The binder covers a mostly helical surface near the C-terminus of a CsoR family transcriptional regulator from Bacillota, where leucine, isoleucine and valine side chains lie among lysines and glutamates. The binder is a nanobody (VHH). All structures and binding effects described here are predicted by computation, and none is measured in the laboratory.

Target sequence: MNSEKQVHSHVHDQEQAHSHVHTHEQTQAVLNRMSRAIGHMEAVKRMVEDNRDCSEVLIQIAAVRSAINNIGKLILEDHISHCIVDAVEHGDSQALEDLKNAIEQFVK

Starting nanobody: QLQLVESGGGLVQAGGSLRLSCTASGSFFFMGWFRQGPGKEREFVAVIFIRYGITYYVDSVKGRFTISRDNAKNTLYLQMNSLKSEDTAVYYCAAVDEDNLGAHYWGKGTRVTVSS

Computed backbone of the complex, before any changes:
Amino acid sequence: MNSEKQVHSHVHDQEQAHSHVHTHEQTQAVLNRMSRAIGHMEAVKRMVEDNRDCSEVLIQIAAVRSAINNIGKLILEDHISHCIVDAVEHGDSQALEDLKNAIEQFVK
Amino acid sequence: QLQLVESGGGLVQAGGSLRLSCTASGSFFFMGWFRQGPGKEREFVAVIFIRYGITYYVDSVKGRFTISRDNAKNTLYLQMNSLKSEDTAVYYCAAVDEDNLGAHYWGKGTRVTVSS
Repeated sequence: MNSEKQVHSHVHDQEQAHSHVHTHEQTQAVLNRMSRAIGHMEAVKRMVEDNRDCSEVLIQIAAVRSAINNIGKLILEDHISHCIVDAVEHGDSQALEDLKNAIEQFVK
Repeated sequence: QLQLVESGGGLVQAGGSLRLSCTASGSFFFMGWFRQGPGKEREFVAVIFIRYGITYYVDSVKGRFTISRDNAKNTLYLQMNSLKSEDTAVYYCAAVDEDNLGAHYWGKGTRVTVSS
């Protein structure tokens, strides 16, 4: 009864299990890094609220920026992994356009 | 017109090294290496995004293989160190045109055999 709606969804979802594997550990690693960066930025916000020295605050802003950049690198590397195999082996030029745009936006 | 010409394959003992070369002139978005082992499907090995210098490797070769490009010689390299019997394969050079991302090219392959 309750499975009728989900049976159709689960049939389509099962095919994805073989195309490219995103491990729970890899996704969780990205999420953990995001959580740390968010917490760090909230701490910096409190420094500004407390009128802490500008040089002190800017040092912390730079550290958060570096943490965010590293998160972006991890996501981009995962994107590269998926796109390269599909694009070159299957001739999918749209995947290559998307990859080129992602690289250009991230490295600028 | 555009030709990818691989060289450098051969027979090598486990733990040894080889350097593969691929000559190609042109403006490429990326160049890379793929390999096909006996009875296996072709798999990705390494890529370099030419303009940006970004490289990426499959996990099984990280730390052992290095991809690089000599722009003056129009040559892509794959330095393979600490070779294992599992690295035995035909290695293919591949490239994608920078201005026409639907245009991609494959070499004929060069055989690497790693004996134990």

Residues are numbered sequentially along each chain, not by an antibody scheme. At the outset, binder Phe30, Phe44, Phe49, Val96 and Trp106 rest on a nonpolar patch formed by target Ile80, Ile84, Val88, Leu96, Leu99 and Ile103. Each step makes one swap in the current lead, the best design so far, and is judged against it.

## Step 1: Ile54Leu

The Ile54Leu swap is expected to enhance affinity. Isoleucine only grazes target Ile103 and Val107, whereas leucine settles against Val107, perhaps because it branches farther from the backbone. Elsewhere, binder Arg42 gains a salt bridge to target Glu89, and binder Trp106 a hydrogen bond to the backbone of target Val88, so the benefit need not be local. This design becomes the current lead.

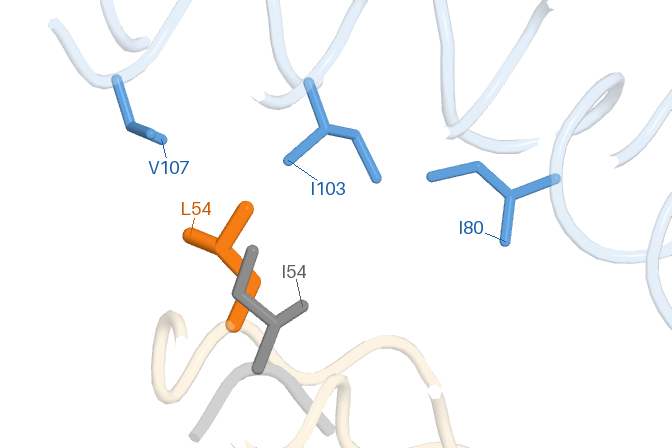
Ile54Leu beside target Ile80, Ile103 and Val107, with the old side chain in gray, the new one in orange and target residues in blue. The close-ups each come from a single predicted structure, whose polar contacts are dashed; the discussion ignores those that don't recur across predictions.

## Step 2: Phe29Asp

With Phe29Asp, the design is far inferior by the score. The phenylalanine lies against target Lys100, probably along the hydrocarbon part of its side chain. Aspartate could in principle pair with the lysine's charge, but the variant has no reliably predicted binding arrangement, so its contacts cannot be interpreted. Phenylalanine stays.

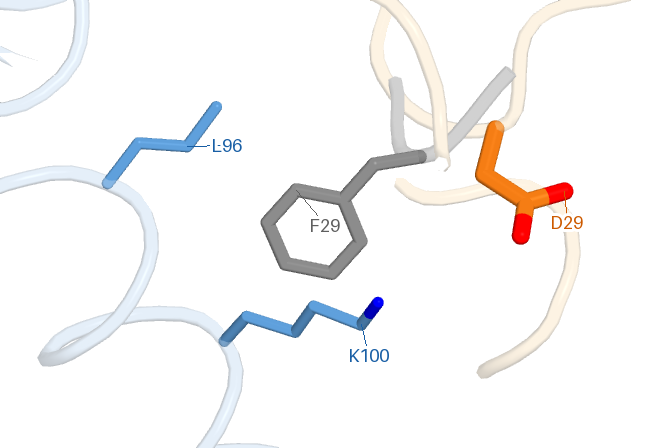
Phe29Asp with target Leu96 and Lys100.

## Step 3: His104Val

His104Val is expected to reduce affinity and is set aside. Both side chains touch target Val88, but with valine present, binder Trp106 loses its hydrogen bond to that residue's backbone. The lost bond may account for the decline, since the local contact survives.

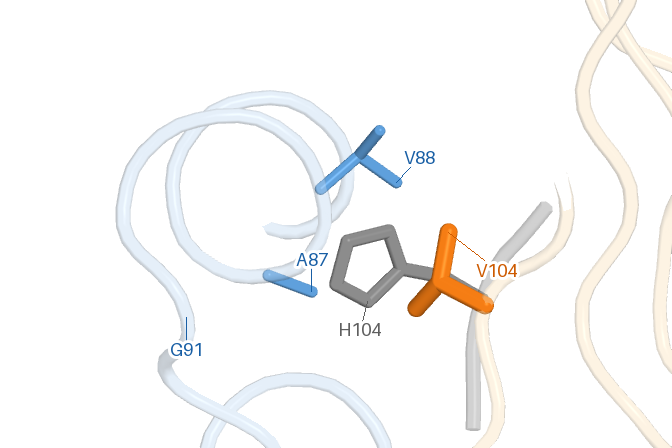
His104Val near target Ala87, Val88 and Gly91.

## Step 4: Val96Ile

A large reduction in affinity is expected from Val96Ile. Either residue meets target Leu96, and binder Tyr56 gains contact with target Ser81. However, binder Phe34 leaves target Ile84, while target Val88 loses both its contact with binder His104 and its hydrogen bond to binder Trp106. The extra carbon seems to crowd a site that valine already fills, and valine is kept.

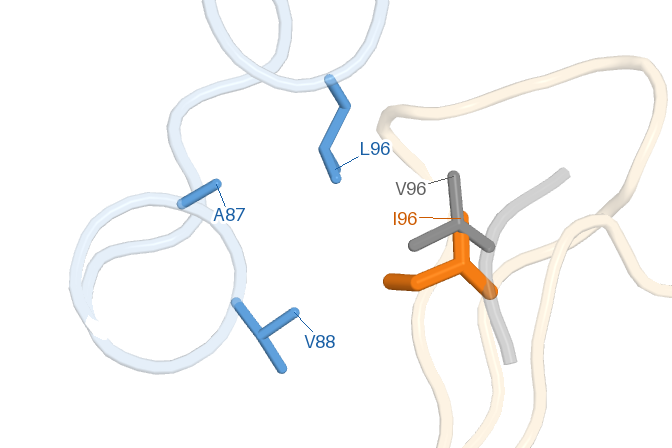
Val96Ile among target Ala87, Val88 and Leu96.

## Step 5: Phe30Met

Phe30Met is inferior by the score and is not adopted. The ring spans target Ile84, Val88 and Leu96, whereas methionine misses Leu96. The backbone hydrogen bond between binder Glu98 and target Lys100 also disappears, as do the binder's His104 contact and Trp106 hydrogen bond at target Val88. A flexible chain may support this region less well than a rigid ring.

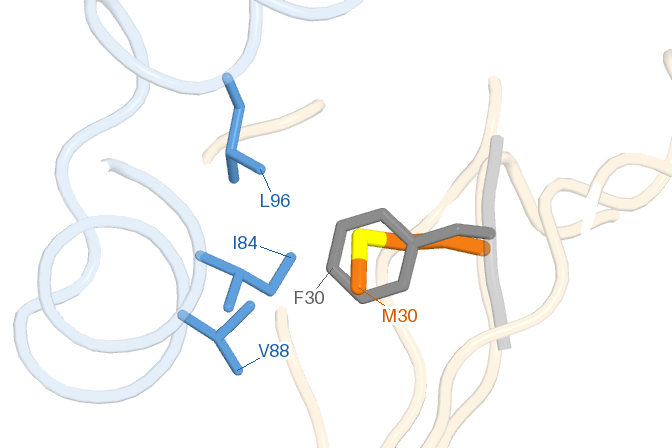
Phe30Met with target Ile84, Val88 and Leu96.

## Step 6: Phe49Ile

The Phe49Ile swap is expected to reduce affinity. Phenylalanine reaches target Ile80, Ile84, Leu99 and Ile103, of which isoleucine retains only Ile80. Binder Tyr52 also loses its contact and hydrogen bond with target Glu104. Isoleucine is suitably nonpolar but apparently too short to bridge the patch, so the current lead stands.

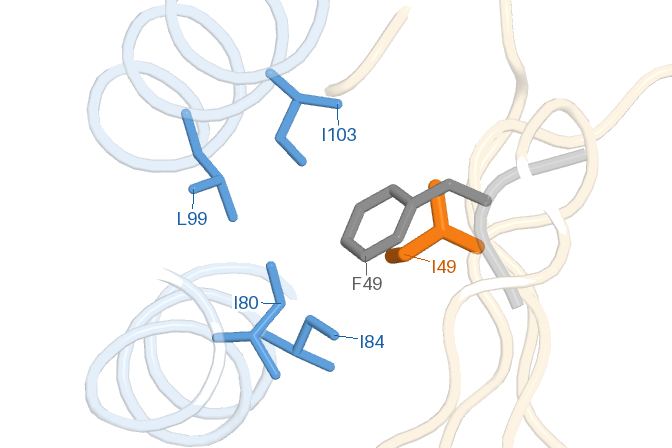
Phe49Ile facing target Ile80, Ile84, Leu99 and Ile103.

## Step 7: Leu101Asn

By the score, Leu101Asn is inferior to the current lead. Leucine lies across target Leu96, Glu97 and Lys100, while asparagine finds no lasting partner. Binder Phe30 also parts from target Leu96, and the hydrogen bond from binder Trp106 to target Val88 breaks. Even charged residues offer nonpolar carbon chains, which a short amide probably matches poorly. Leucine remains.

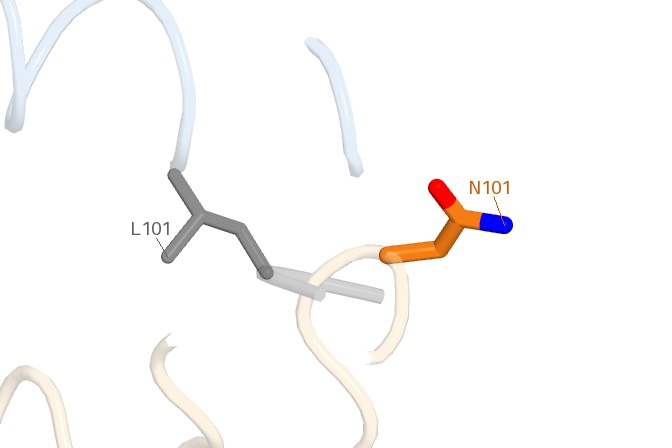
Leu101Asn, with the old binder laid onto the new pose and no target residue close enough to draw.

## Step 8: Tyr56Phe

Tyr56Phe is superior by the score. Tyrosine contacts target Glu77 and Ile80, and without the hydroxyl the ring also reaches Lys73, Leu76 and Ile103. Burying a hydroxyl without a partner is costly, so its removal plausibly lets the ring sit deeper.

Binder Phe44 now meets target Ile80, binder Leu54 meets target Ile103, and binder Thr55 forms a backbone hydrogen bond with target Lys73. In exchange, binder Phe34 leaves target Val88, binder Val47 leaves target Ile84, and binder Trp106 gives up its hydrogen bond. The swap joins Ile54Leu in the current lead.

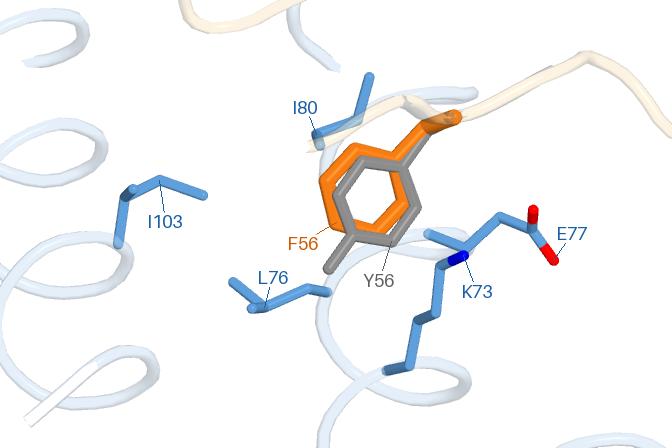
Tyr56Phe with target Lys73, Leu76, Glu77, Ile80 and Ile103, the old binder laid onto the new pose.

## Step 9: Tyr52Glu

Tyr52Glu leaves the expected affinity about the same. Glutamate keeps the tyrosine's contacts with target Ile103 and Val107 but not with Glu104. Binder Val47 replaces binder Phe34 against target Ile84, and binder Leu54 picks up target Val107. Gains and losses appear to balance, and the swap is not carried forward.

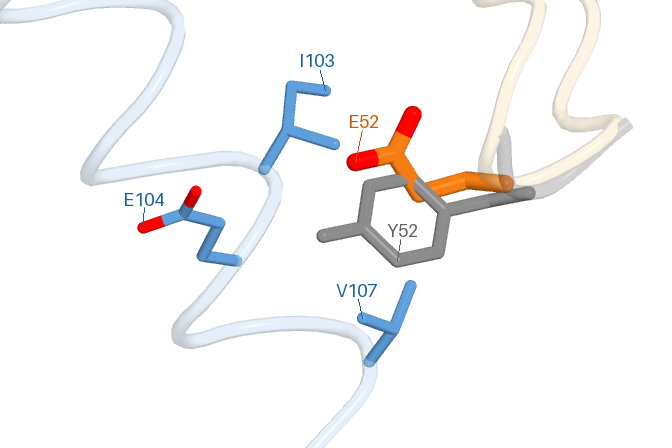
Tyr52Glu beside target Ile103, Glu104 and Val107.

## Step 10: Phe49Val

Reduced affinity is expected for Phe49Val. In the current lead the ring touches target Ile80, Leu99 and Ile103, but valine reaches only Ile103. Binder Phe30 trades target Val88 for Leu99 and Ile103, as though moving into the vacancy, and binder Phe44 loses target Ile80 and Ile84. Like isoleucine, valine seems too small here, and the ring is retained.

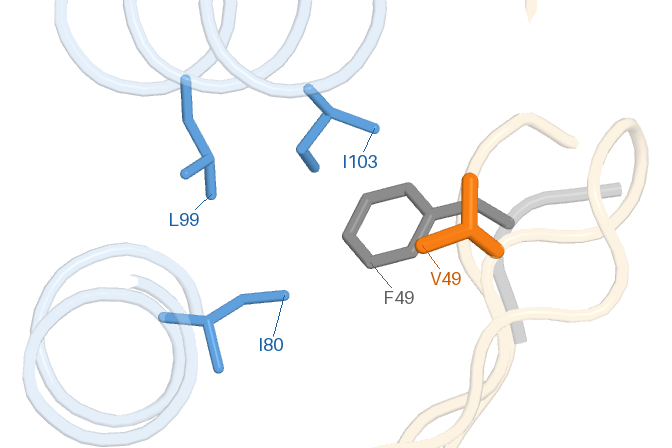
Phe49Val facing target Ile80, Leu99 and Ile103.

## Step 11: Phe28Leu

The Phe28Leu variant is roughly equivalent by the score. Neither side chain has a persistent contact with the target, which probably explains why the swap matters so little. The current lead is unchanged.

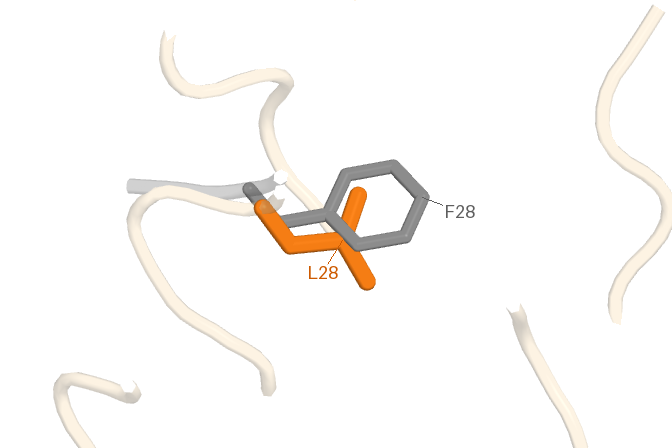
Phe28Leu, with no target residue near enough to be shown.

## Step 12: Tyr105Asp

No appreciable change in affinity is expected from Tyr105Asp. Neither tyrosine nor aspartate engages the target consistently, and although binder Val96 loses contact with target Val88, there is no evident cost. Tyrosine stays in place.

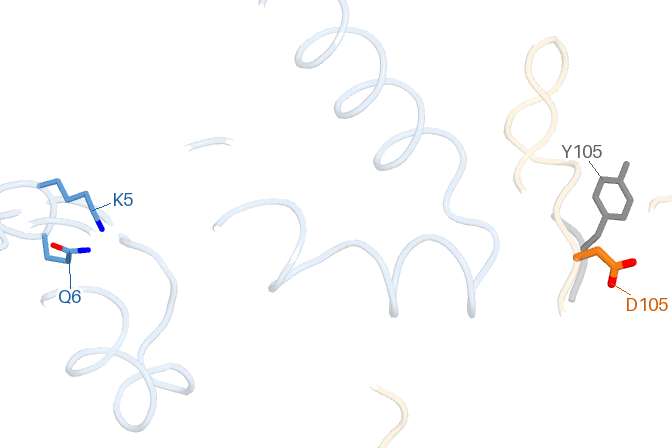
Tyr105Asp with target Lys5 and Gln6.

## Step 13: His104Glu

His104Glu is about level with the current lead by the score. Histidine at this stage both touches target Val88 and hydrogen-bonds to its backbone, and glutamate keeps the contact without the bond. That bond therefore seems dispensable, but the swap offers no advantage and is dropped.

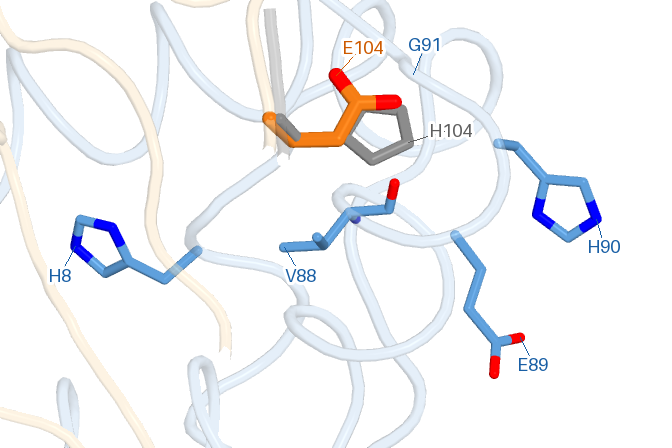
His104Glu near target His8, Val88, Glu89, His90 and Gly91.

## Step 14: Phe56Glu

Phe56Glu is expected to reduce affinity sharply. Glutamate still touches target Glu77 and Ile80 and adds a hydrogen bond to Ser81, but it loses Lys73, Leu76 and Ile103 and brings its negative charge close to that of Glu77. The binder shifts, its Phe44 leaving target Ile80 and Ser81 and its Thr55 losing the bond to target Lys73. Repulsion and lost nonpolar contact probably both contribute. The ring is kept.

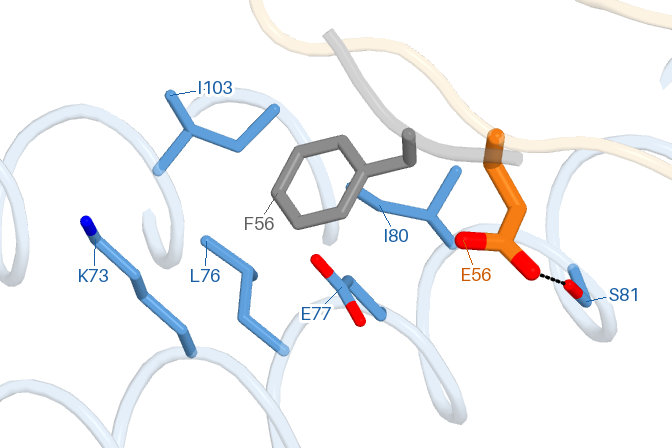
Phe56Glu among target Lys73, Leu76, Glu77, Ile80, Ser81 and Ile103.

## Step 15: Phe30Trp

By the score, Phe30Trp is markedly inferior. Tryptophan keeps target Ile84 but gives up Val88 and Leu96. Binder Phe34 and Phe44 separate from target Val85 and Ile80, respectively, and binder Thr55 loses its bond to target Lys73. Taken with the methionine result, this suggests a site that fits the size and shape of phenylalanine, which remains in the current lead.

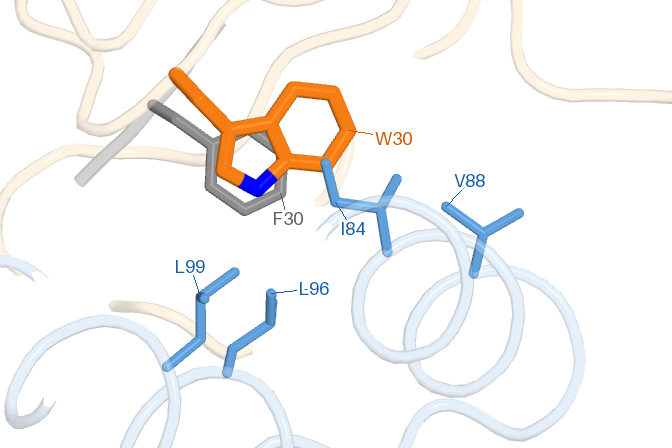
Phe30Trp with target Ile84, Val88, Leu96 and Leu99.

## Step 16: Leu101Lys

The Leu101Lys swap is expected to reduce affinity and is discarded. Lysine might have paired with target Glu97, yet it forms no stable contact and forfeits leucine's hold on target Leu96, Glu97 and Lys100. Binder Val47 gains target Ile84, while binder Val96 loses target Val88. As with asparagine, the likely cause is the loss of nonpolar packing.

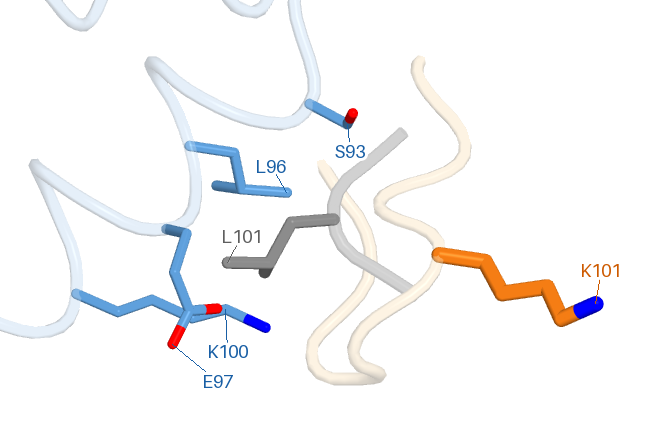
Leu101Lys near target Ser93, Leu96, Glu97 and Lys100.

## Step 17: His104Thr

Enhanced affinity is expected from His104Thr, which enters the current lead. Like histidine, threonine touches target Val88 and hydrogen-bonds to its backbone. The only new contact is between binder Val47 and target Ile84, and it also arises in variants that bring no gain, so the contacts do not fully explain the result. A compact polar side chain may fit best, although the similarly shaped, nonpolar valine was tested in an earlier lead.

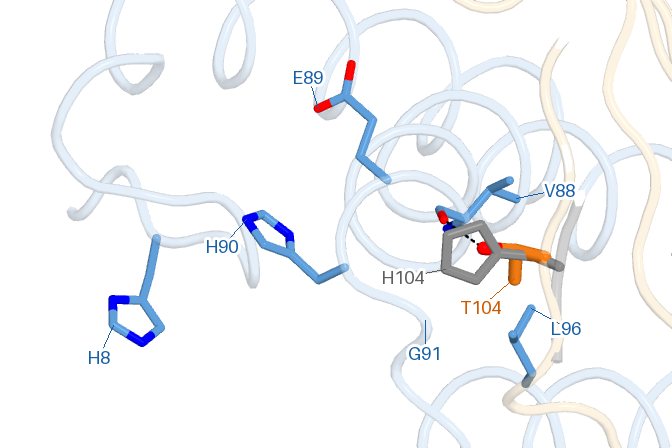
His104Thr beside target His8, Val88, Glu89, His90, Gly91 and Leu96.

## Step 18: Phe29Gln

Phe29Gln is far inferior by the score and is not retained. Removing the ring that rests on target Lys100 again leaves the binder without a dependable modelled position. Because glutamine is neutral, charge alone cannot explain both results here, and loss of the ring is the likelier common cause.

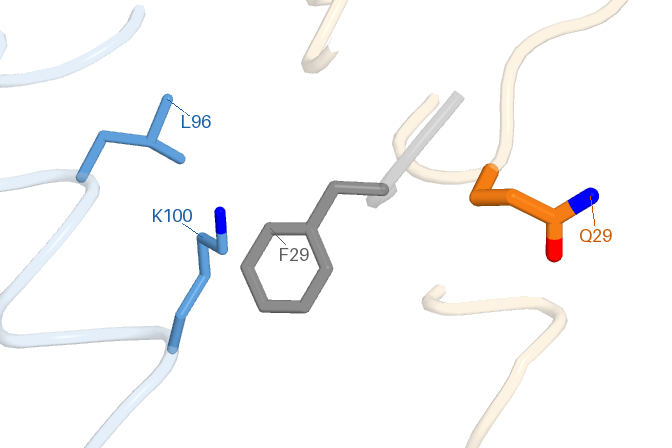
Phe29Gln with target Leu96 and Lys100.

## The resulting design and the target's preferences

The best design overall carries Ile54Leu/Tyr56Phe/His104Thr. It is far superior to the starting nanobody by the score, and its interface is predicted with confidence.

Final nanobody: QLQLVESGGGLVQAGGSLRLSCTASGSFFFMGWFRQGPGKEREFVAVIFIRYGLTFYVDSVKGRFTISRDNAKNTLYLQMNSLKSEDTAVYYCAAVDEDNLGATYWGKGTRVTVSS

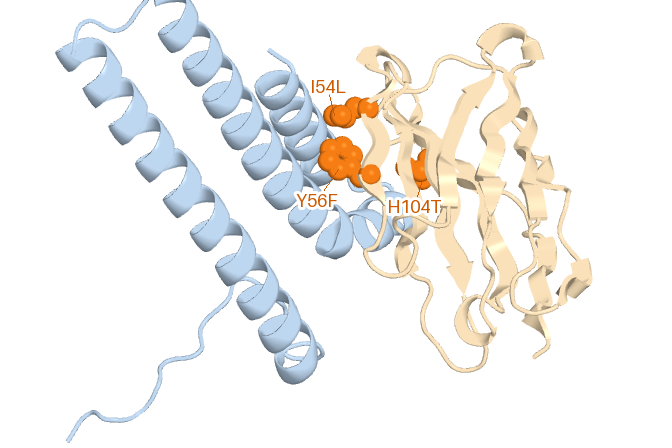
The whole final complex, with the target in pale blue, the binder in pale orange and the side chains of Ile54Leu/Tyr56Phe/His104Thr as orange spheres.

The predictions favor closely fitted nonpolar side chains across the target's helices. Binder Phe30 covers target Ile84, Val88 and Leu96; binder Phe49 bridges target Ile80, Leu99 and Ile103; and binder Phe56 extends the coverage to target Lys73 and Leu76. Binder Phe29 and Leu101 rest against target Lys100, where both are preferred to every polar replacement tried. Shape matters too, with leucine favored over isoleucine at binder position 54 and valine over isoleucine at 96. At binder position 104, beside the backbone of target Val88, the small, polar threonine fares best.

Binder positions 28, 52 and 105 each tolerate the one swap tried. The predictions argue against polar or charged residues at binder positions 29 and 101, a negative charge at 56 beside target Glu77, smaller branched residues at 49, a flexible chain at 30, and added bulk at 30 or 96.